# Substitutions in a minibinder against a MarR family transcriptional regulator

Target, a MarR family transcriptional regulator: MFKIKRIYEKPDEDDGLRVLIDHLWPRGLKKEDAKIDHWMKEIAPSDNLRKWFGHKEEHWQEFKSRYKKELKDKNELLKQLIDLGKNRKVTLLYAAKDEERNNAQVLLEILKKK

Starting minibinder: SKALYKYYKKRIRELHRRQRFVSRKIIKLLQKGLTPENKRRIKRLNKIDKKLFNRLKALKKAFRKFKKRMKKKGGGGKDDAKDAAEDAAADAAQ

Folding the sequences together gives this model.
């Protein structure tokens, strides 16, 4: 079972396992305050893709396509998330303020198909 | 009724803590690689994890039913409160 949540939102006991999926640490947040269980930075979009996207709405459809392609090379990490989600809720944490167009939405879509 | 409310809250919190602990152990083993020994340990931890998940699901369901009955003025059925207490007591046997 998977959901996504901005890391700046208040932690909740119902979040289950809290996994940060961004490449960069969230600005202005101390690790002891983040209440994360794991930082899986390796599953994040490549730096080139992240910089190209730049959170531009017109780039969103292409970003989704390219990030999905990158995730095909990360099957081991995807399997780890899928296995963790079999018997618990896993909350994927991200920092972007655009809640509809971000890397977590793409990853959630792929995980729900499995 | 106040004591039962505190029991539900405490038990749910304890089960969440145990589940998080098991999850962290599984993540650590996955990062070390899938040796035959680590596969066996992960399999055992996954069984514990499934048991904790099922207990949490049942306990949260019982707590929702309990809260609904507490919000009814004039009291819910005595049998419903007894059922909720029995569910909580059975779960505490772990």

All structures and binding outcomes here were predicted by computer rather than measured.

## D49Q

The D49Q variant scored about level with the starting design. It removed a negative charge from binder helix 2, but neither sequence could be placed reliably on the target, so there were no contacts to compare. The start remained the parent sequence, the best design so far.

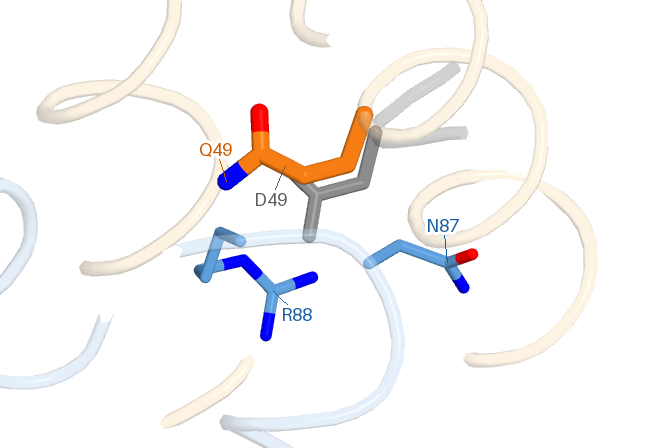
D49Q near target N87 and R88, with the old side chain in gray, the new one in orange and target residues in blue. Here and below, any dashes link polar atoms that lie close in one sampled model; some don't hold up in repeat predictions, and the text doesn't count them.

## R13Y and D49E

Pairing R13Y with D49E left predicted binding about the same. An aromatic ring in helix 1 and a longer acid in helix 2 still gave no dependable binding mode, and neither was kept.

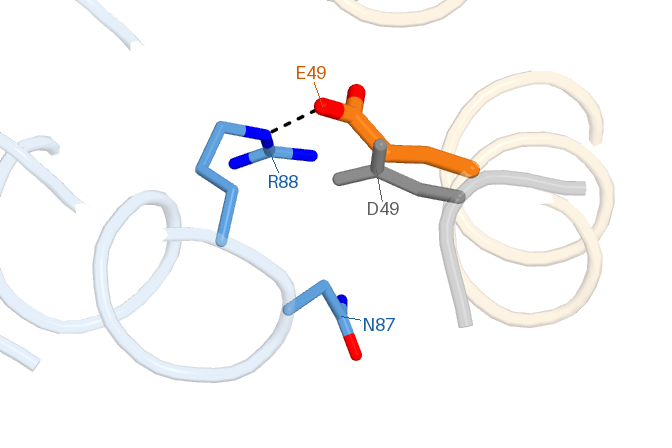
D49E beside target N87 and R88.

## S23A

With S23A, predicted binding was stronger. The binder now took up a defined position, with A23 in helix 1 resting against target L17 and R88. Alanine lacks serine's hydroxyl, which is costly to bury without a hydrogen-bond partner, so it probably suited the leucine and the arginine's hydrocarbon stem better. This variant became the parent sequence.

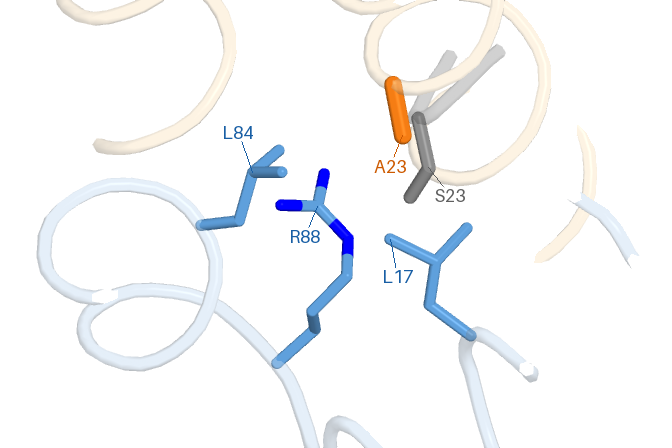
S23A among target L17, L84 and R88.

## L30M and E86N

L30M and E86N together came out ahead in the prediction, and both were carried forward. In helix 1, L30 had touched target Q80, while the longer, more flexible M30 reached target L77 as well. Binder L34 also gained contact with target Q80. Position 86, in helix 3, had no lasting contact in either form. Methionine was thus the likelier contributor, although neither substitution was tested alone.

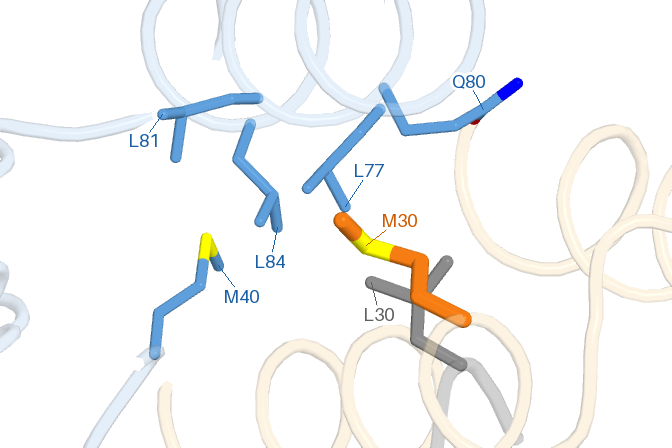
L30M with target M40, L77, Q80, L81 and L84.

## Q19D

Q19D scored below the parent sequence and was set aside. In helix 1, Q19 had hydrogen-bonded to the backbone of target N87 and made a backbone hydrogen bond with target R88. D19 traded these for packing and a salt bridge with R88. Binder D49 already paired with that arginine, so the substitution may have brought two negative charges too close together.

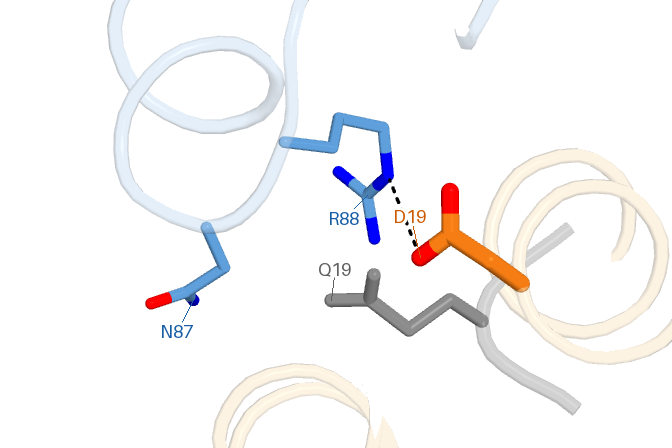
Q19D next to target N87 and R88.

## H16Y, Q19D and D49G

Combining H16Y, Q19D and D49G made predicted binding far stronger, and all three entered the parent sequence. D19 again exchanged glutamine's hydrogen bonds for a salt bridge with target R88. This time binder position 49 gave up its own bridge, leaving a glycine that only grazed target N87 and R88, and binder N46 gained a backbone hydrogen bond with N87. Neither H16 nor Y16, in helix 1, held a steady contact.

Removing D49 plausibly let D19 pair with the arginine without competition, though this variant alone could not divide the credit. A substitution that loses on its own can still belong to a favorable combination.

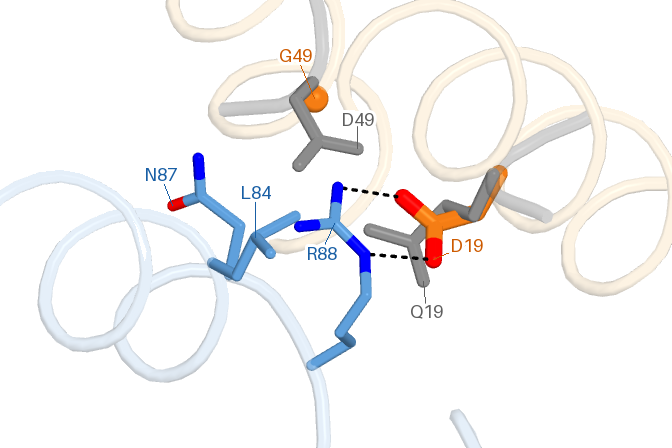
Q19D and D49G around target L84, N87 and R88.

## A23D, K39D and K50Y

The predicted effect of A23D, K39D and K50Y was strongly negative, and the variant, which had no reliable placement, was dropped. A23D put a charge where alanine had nestled against target L17 and R88. In helix 2, K39D replaced the salt-bridge partner of target E76 with a like charge, while K50Y altered a residue that had only brushed target N87. Either new aspartate could have been responsible.

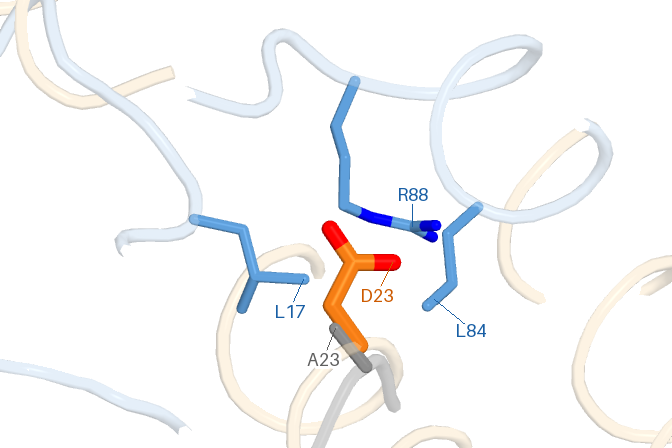
A23D laid onto the earlier design's pose, with target L17, L84 and R88.

## A23Y and G49Q

A23Y with G49Q fell far behind in the prediction and was discarded. Again the binder had no well-defined position. Both substitutions enlarged small residues near target R88, and tyrosine may not have fitted the space that alanine occupied beside target L17. Their effects could not be separated.

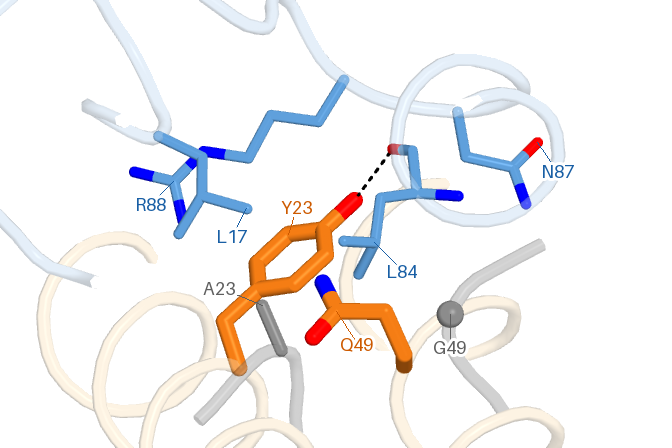
A23Y and G49Q with target L17, L84, N87 and R88.

## R24H, M30R and G49P

The variant carrying R24H, M30R and G49P scored about the same as the parent sequence, which stayed in place. In helix 1, H24 replaced a salt bridge to target D37 with a hydrogen bond and packing. R30 kept the contact with target Q80 and added a salt bridge to target D83, while P49 lay against target R88.

The binder also shifted, bringing its Y16 onto target E13 and D14, but binder A23, I26 and I27 lost contact with target R88, L84 and L17, respectively. The gains and losses may have cancelled out.

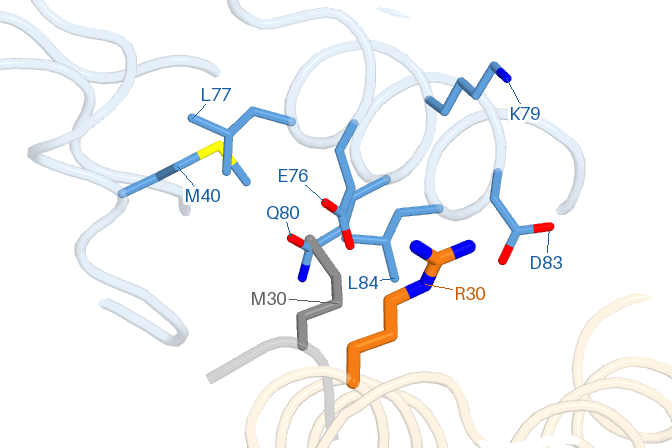
M30R amid target residues including L77, Q80, D83 and L84.

## G49D

Restoring aspartate through G49D made predicted binding far weaker, so glycine stayed. Where G49 had made only slight contact, D49 leaned on target N87 and formed a salt bridge with target R88. Binder I27 gained contact with target L84, but binder N46 lost its backbone hydrogen bond with N87.

This reversal isolated position 49 and showed that an added salt bridge need not help. As in the lone Q19D variant, binder D19 and D49 shared one arginine. Their mutual repulsion, along with the lost hydrogen bond, probably outweighed the new contacts.

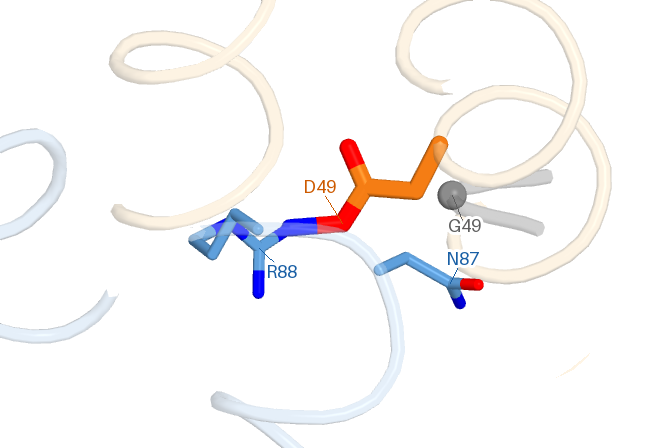
G49D beside target N87 and R88.

## R69K

R69K made no appreciable difference to the prediction and was not kept. It preserved the positive charge at a helix 2 position where neither residue steadily touched the target.

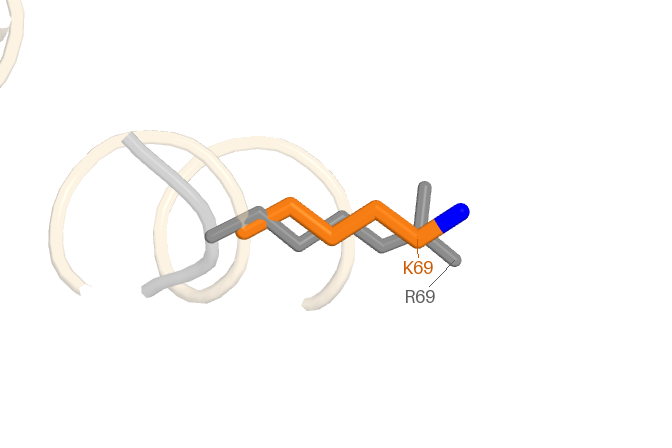
R69K, with no target residue close enough to draw.

## A89E

The predicted effect of A89E was neutral. Neither alanine nor glutamate engaged the target from this helix 3 site, and the parent sequence kept alanine.

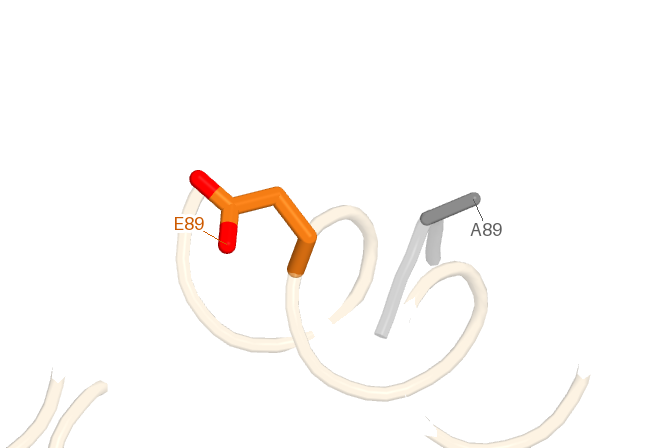
A89E, with the old binder laid onto the new pose and no target residue near enough to draw.

## L34Y

L34Y scored on a par with the parent sequence and was not adopted. In the loop after helix 1, L34 had contacted target E76 and Q80, whereas tyrosine touched only E76. Binder Y16 gained contacts with target E13 and D14, and binder I27 with target L84, while binder Q31 lost its contact with target H38. The rearrangement brought no evident net benefit.

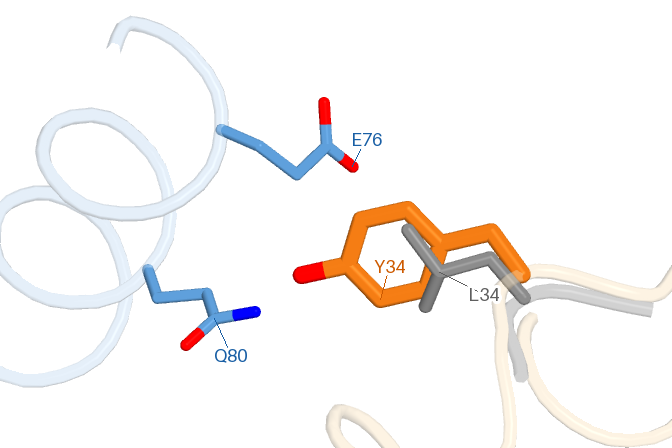
L34Y near target E76 and Q80, with the old binder laid onto the new pose.

## L34K

L34K scored above the parent sequence and replaced it. Lysine exchanged leucine's packing against target E76 and Q80 for a salt bridge with E76. The binder shifted, so that its Y16 lay against target E13 and D14 and hydrogen-bonded to D14. Binder I27 and Q31 lost contact with target L17 and H38, respectively.

Similar Y16 contacts had appeared with L34Y without improving the prediction, which made the charge pairing the more likely explanation.

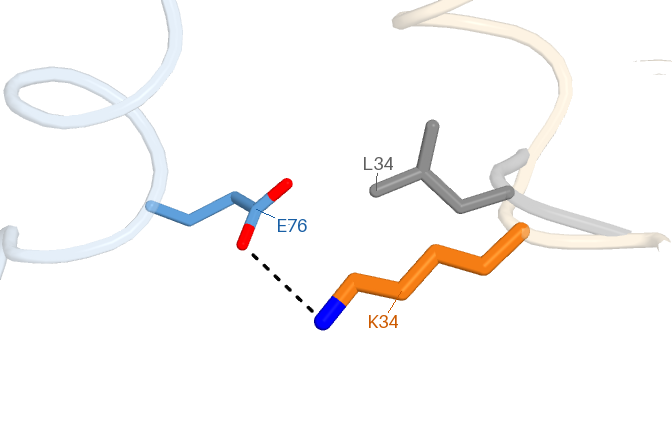
L34K and target E76, with the old binder laid onto the new pose.

## A89E

On the new parent sequence, A89E left predicted binding essentially unchanged. Binder position 89 still had no persistent partner on the target, and the substitution was not retained.

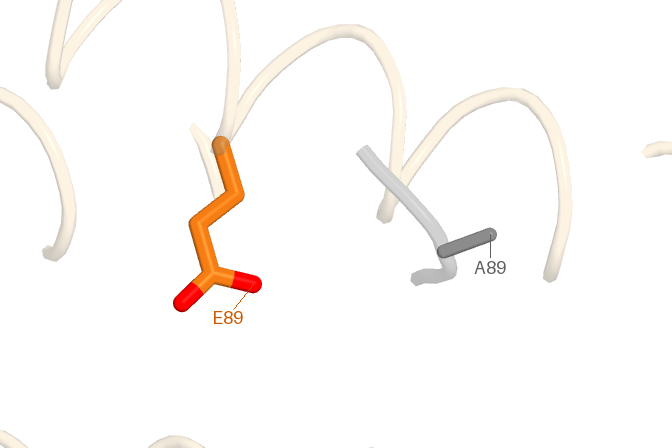
A89E, with the old binder overlaid on the new pose and no target residue within drawing range.

## K67R and A89E

K67R together with A89E came out even in the prediction. Neither the conservative swap in helix 2 nor the added acid in helix 3 made or broke a stable target contact, and neither was carried forward.

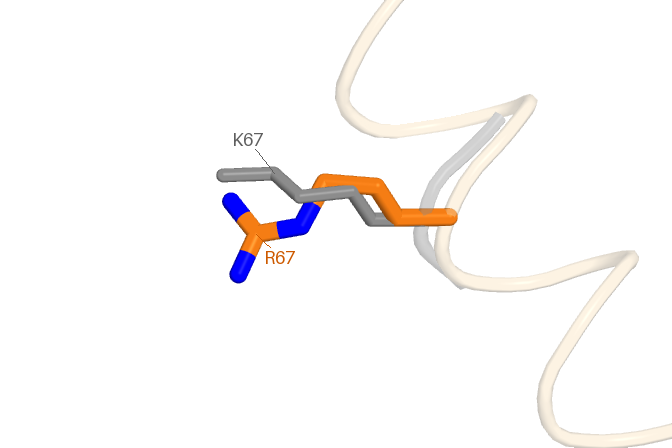
K67R, with no target residue near enough to show.

## K82Q

With K82Q, the prediction hardly moved, and the parent sequence stood. The substitution removed a positive charge from helix 3, at a site with no consistent target contact before or after.

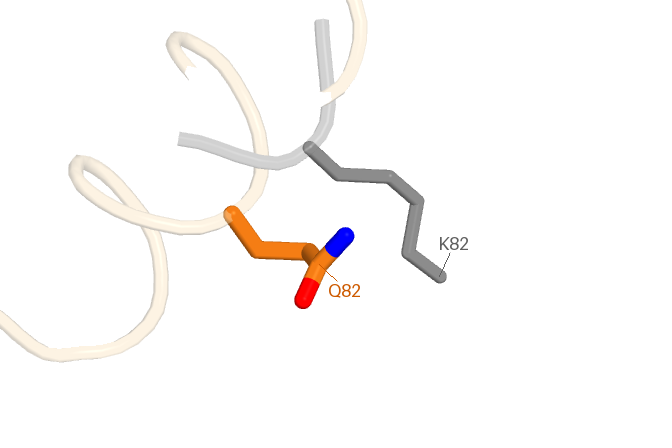
K82Q, with no target residue close enough to appear.

## Y7K and A89E

Y7K plus A89E scored much like the parent sequence and was not taken further. Replacing a ring with a charged chain is a large chemical change, but position 7, early in helix 1, had no regular contact with the target in either form. Nor did binder position 89.

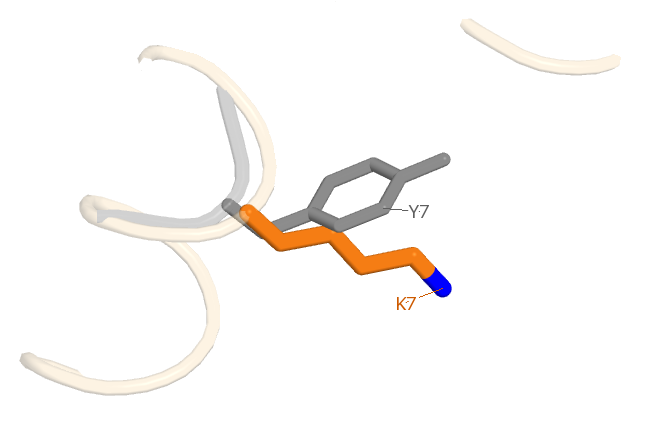
Y7K, with no target residue within drawing range.

## I26M and I27S

Predicted binding was far weaker with I26M and I27S, and both helix 1 substitutions were rejected. M26 maintained isoleucine's contact with target L84, but S27 only skimmed target H38 and L84, against which I27 had packed. Binder M30 gained contact with target L84, and binder Q31 with target H38. In helix 2, however, N46 lost its backbone hydrogen bond with target N87, and F53 its packing against target R88.

Losing hydrophobic bulk at position 27 was a plausible cause, though a contribution from M26 could not be excluded.

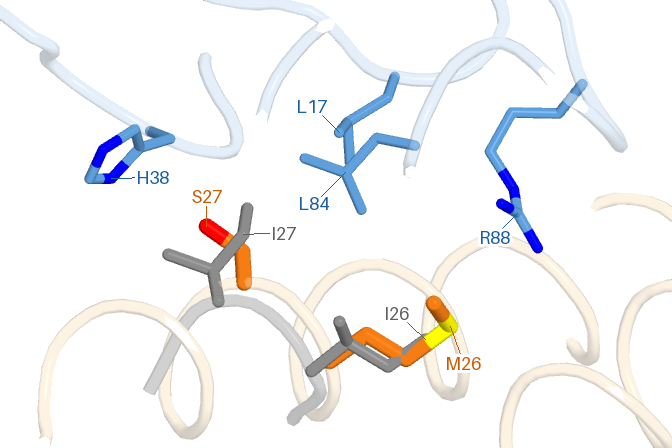
I26M and I27S with target L17, H38, L84 and R88.

## The design with H16Y, Q19D, S23A, L30M, L34K, D49G and E86N

The best design overall was the parent sequence established by L34K. It scored far above the start and had a confidently predicted interface.

Final sequence: SKALYKYYKKRIRELYRRDRFVARKIIKLMQKGKTPENKRRIKRLNKIGKKLFNRLKALKKAFRKFKKRMKKKGGGGKDDAKDAANDAAADAAQ

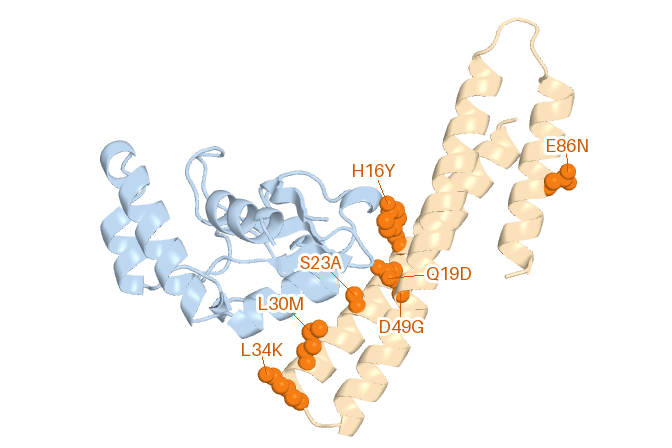
The whole final complex, with the target in pale blue, the binder in pale orange and side chains that differ from the start as orange spheres.

## What the predictions favored against this target

Binder helix 1 carried most of the modelled interface. At its center, the predictions favored a small nonpolar residue at position 23, against target L17 and R88. Larger hydrophobic residues followed, with I26 and I27 on target L84, I27 also on target H38, and M30 on target Q80.

Around this center, basic binder residues met target acids: R20 and R24 paired with D37, K34 with E76, and K60 with D14. Of these, only K34 was supported by a single substitution. Binder R13 and Y16 lay against target E13, and Y16 also hydrogen-bonded to target D14.

Near target N87 and R88, the predictions favored one binder acid, D19, with glycine at position 49, although proline there was tolerated alongside other changes. From helix 2, N46 supplied a backbone hydrogen bond to target N87, and the F53 ring covered target M1, N87 and R88.

The clearest thing to avoid was aspartate at both binder positions 19 and 49. Variants with an acidic or bulky residue at 23, or a small polar one at 27, also scored far below their parent sequences, though each carried other substitutions. Changes at binder positions 7, 67, 69, 82 and 89, outside the interface, left predicted binding about where it was.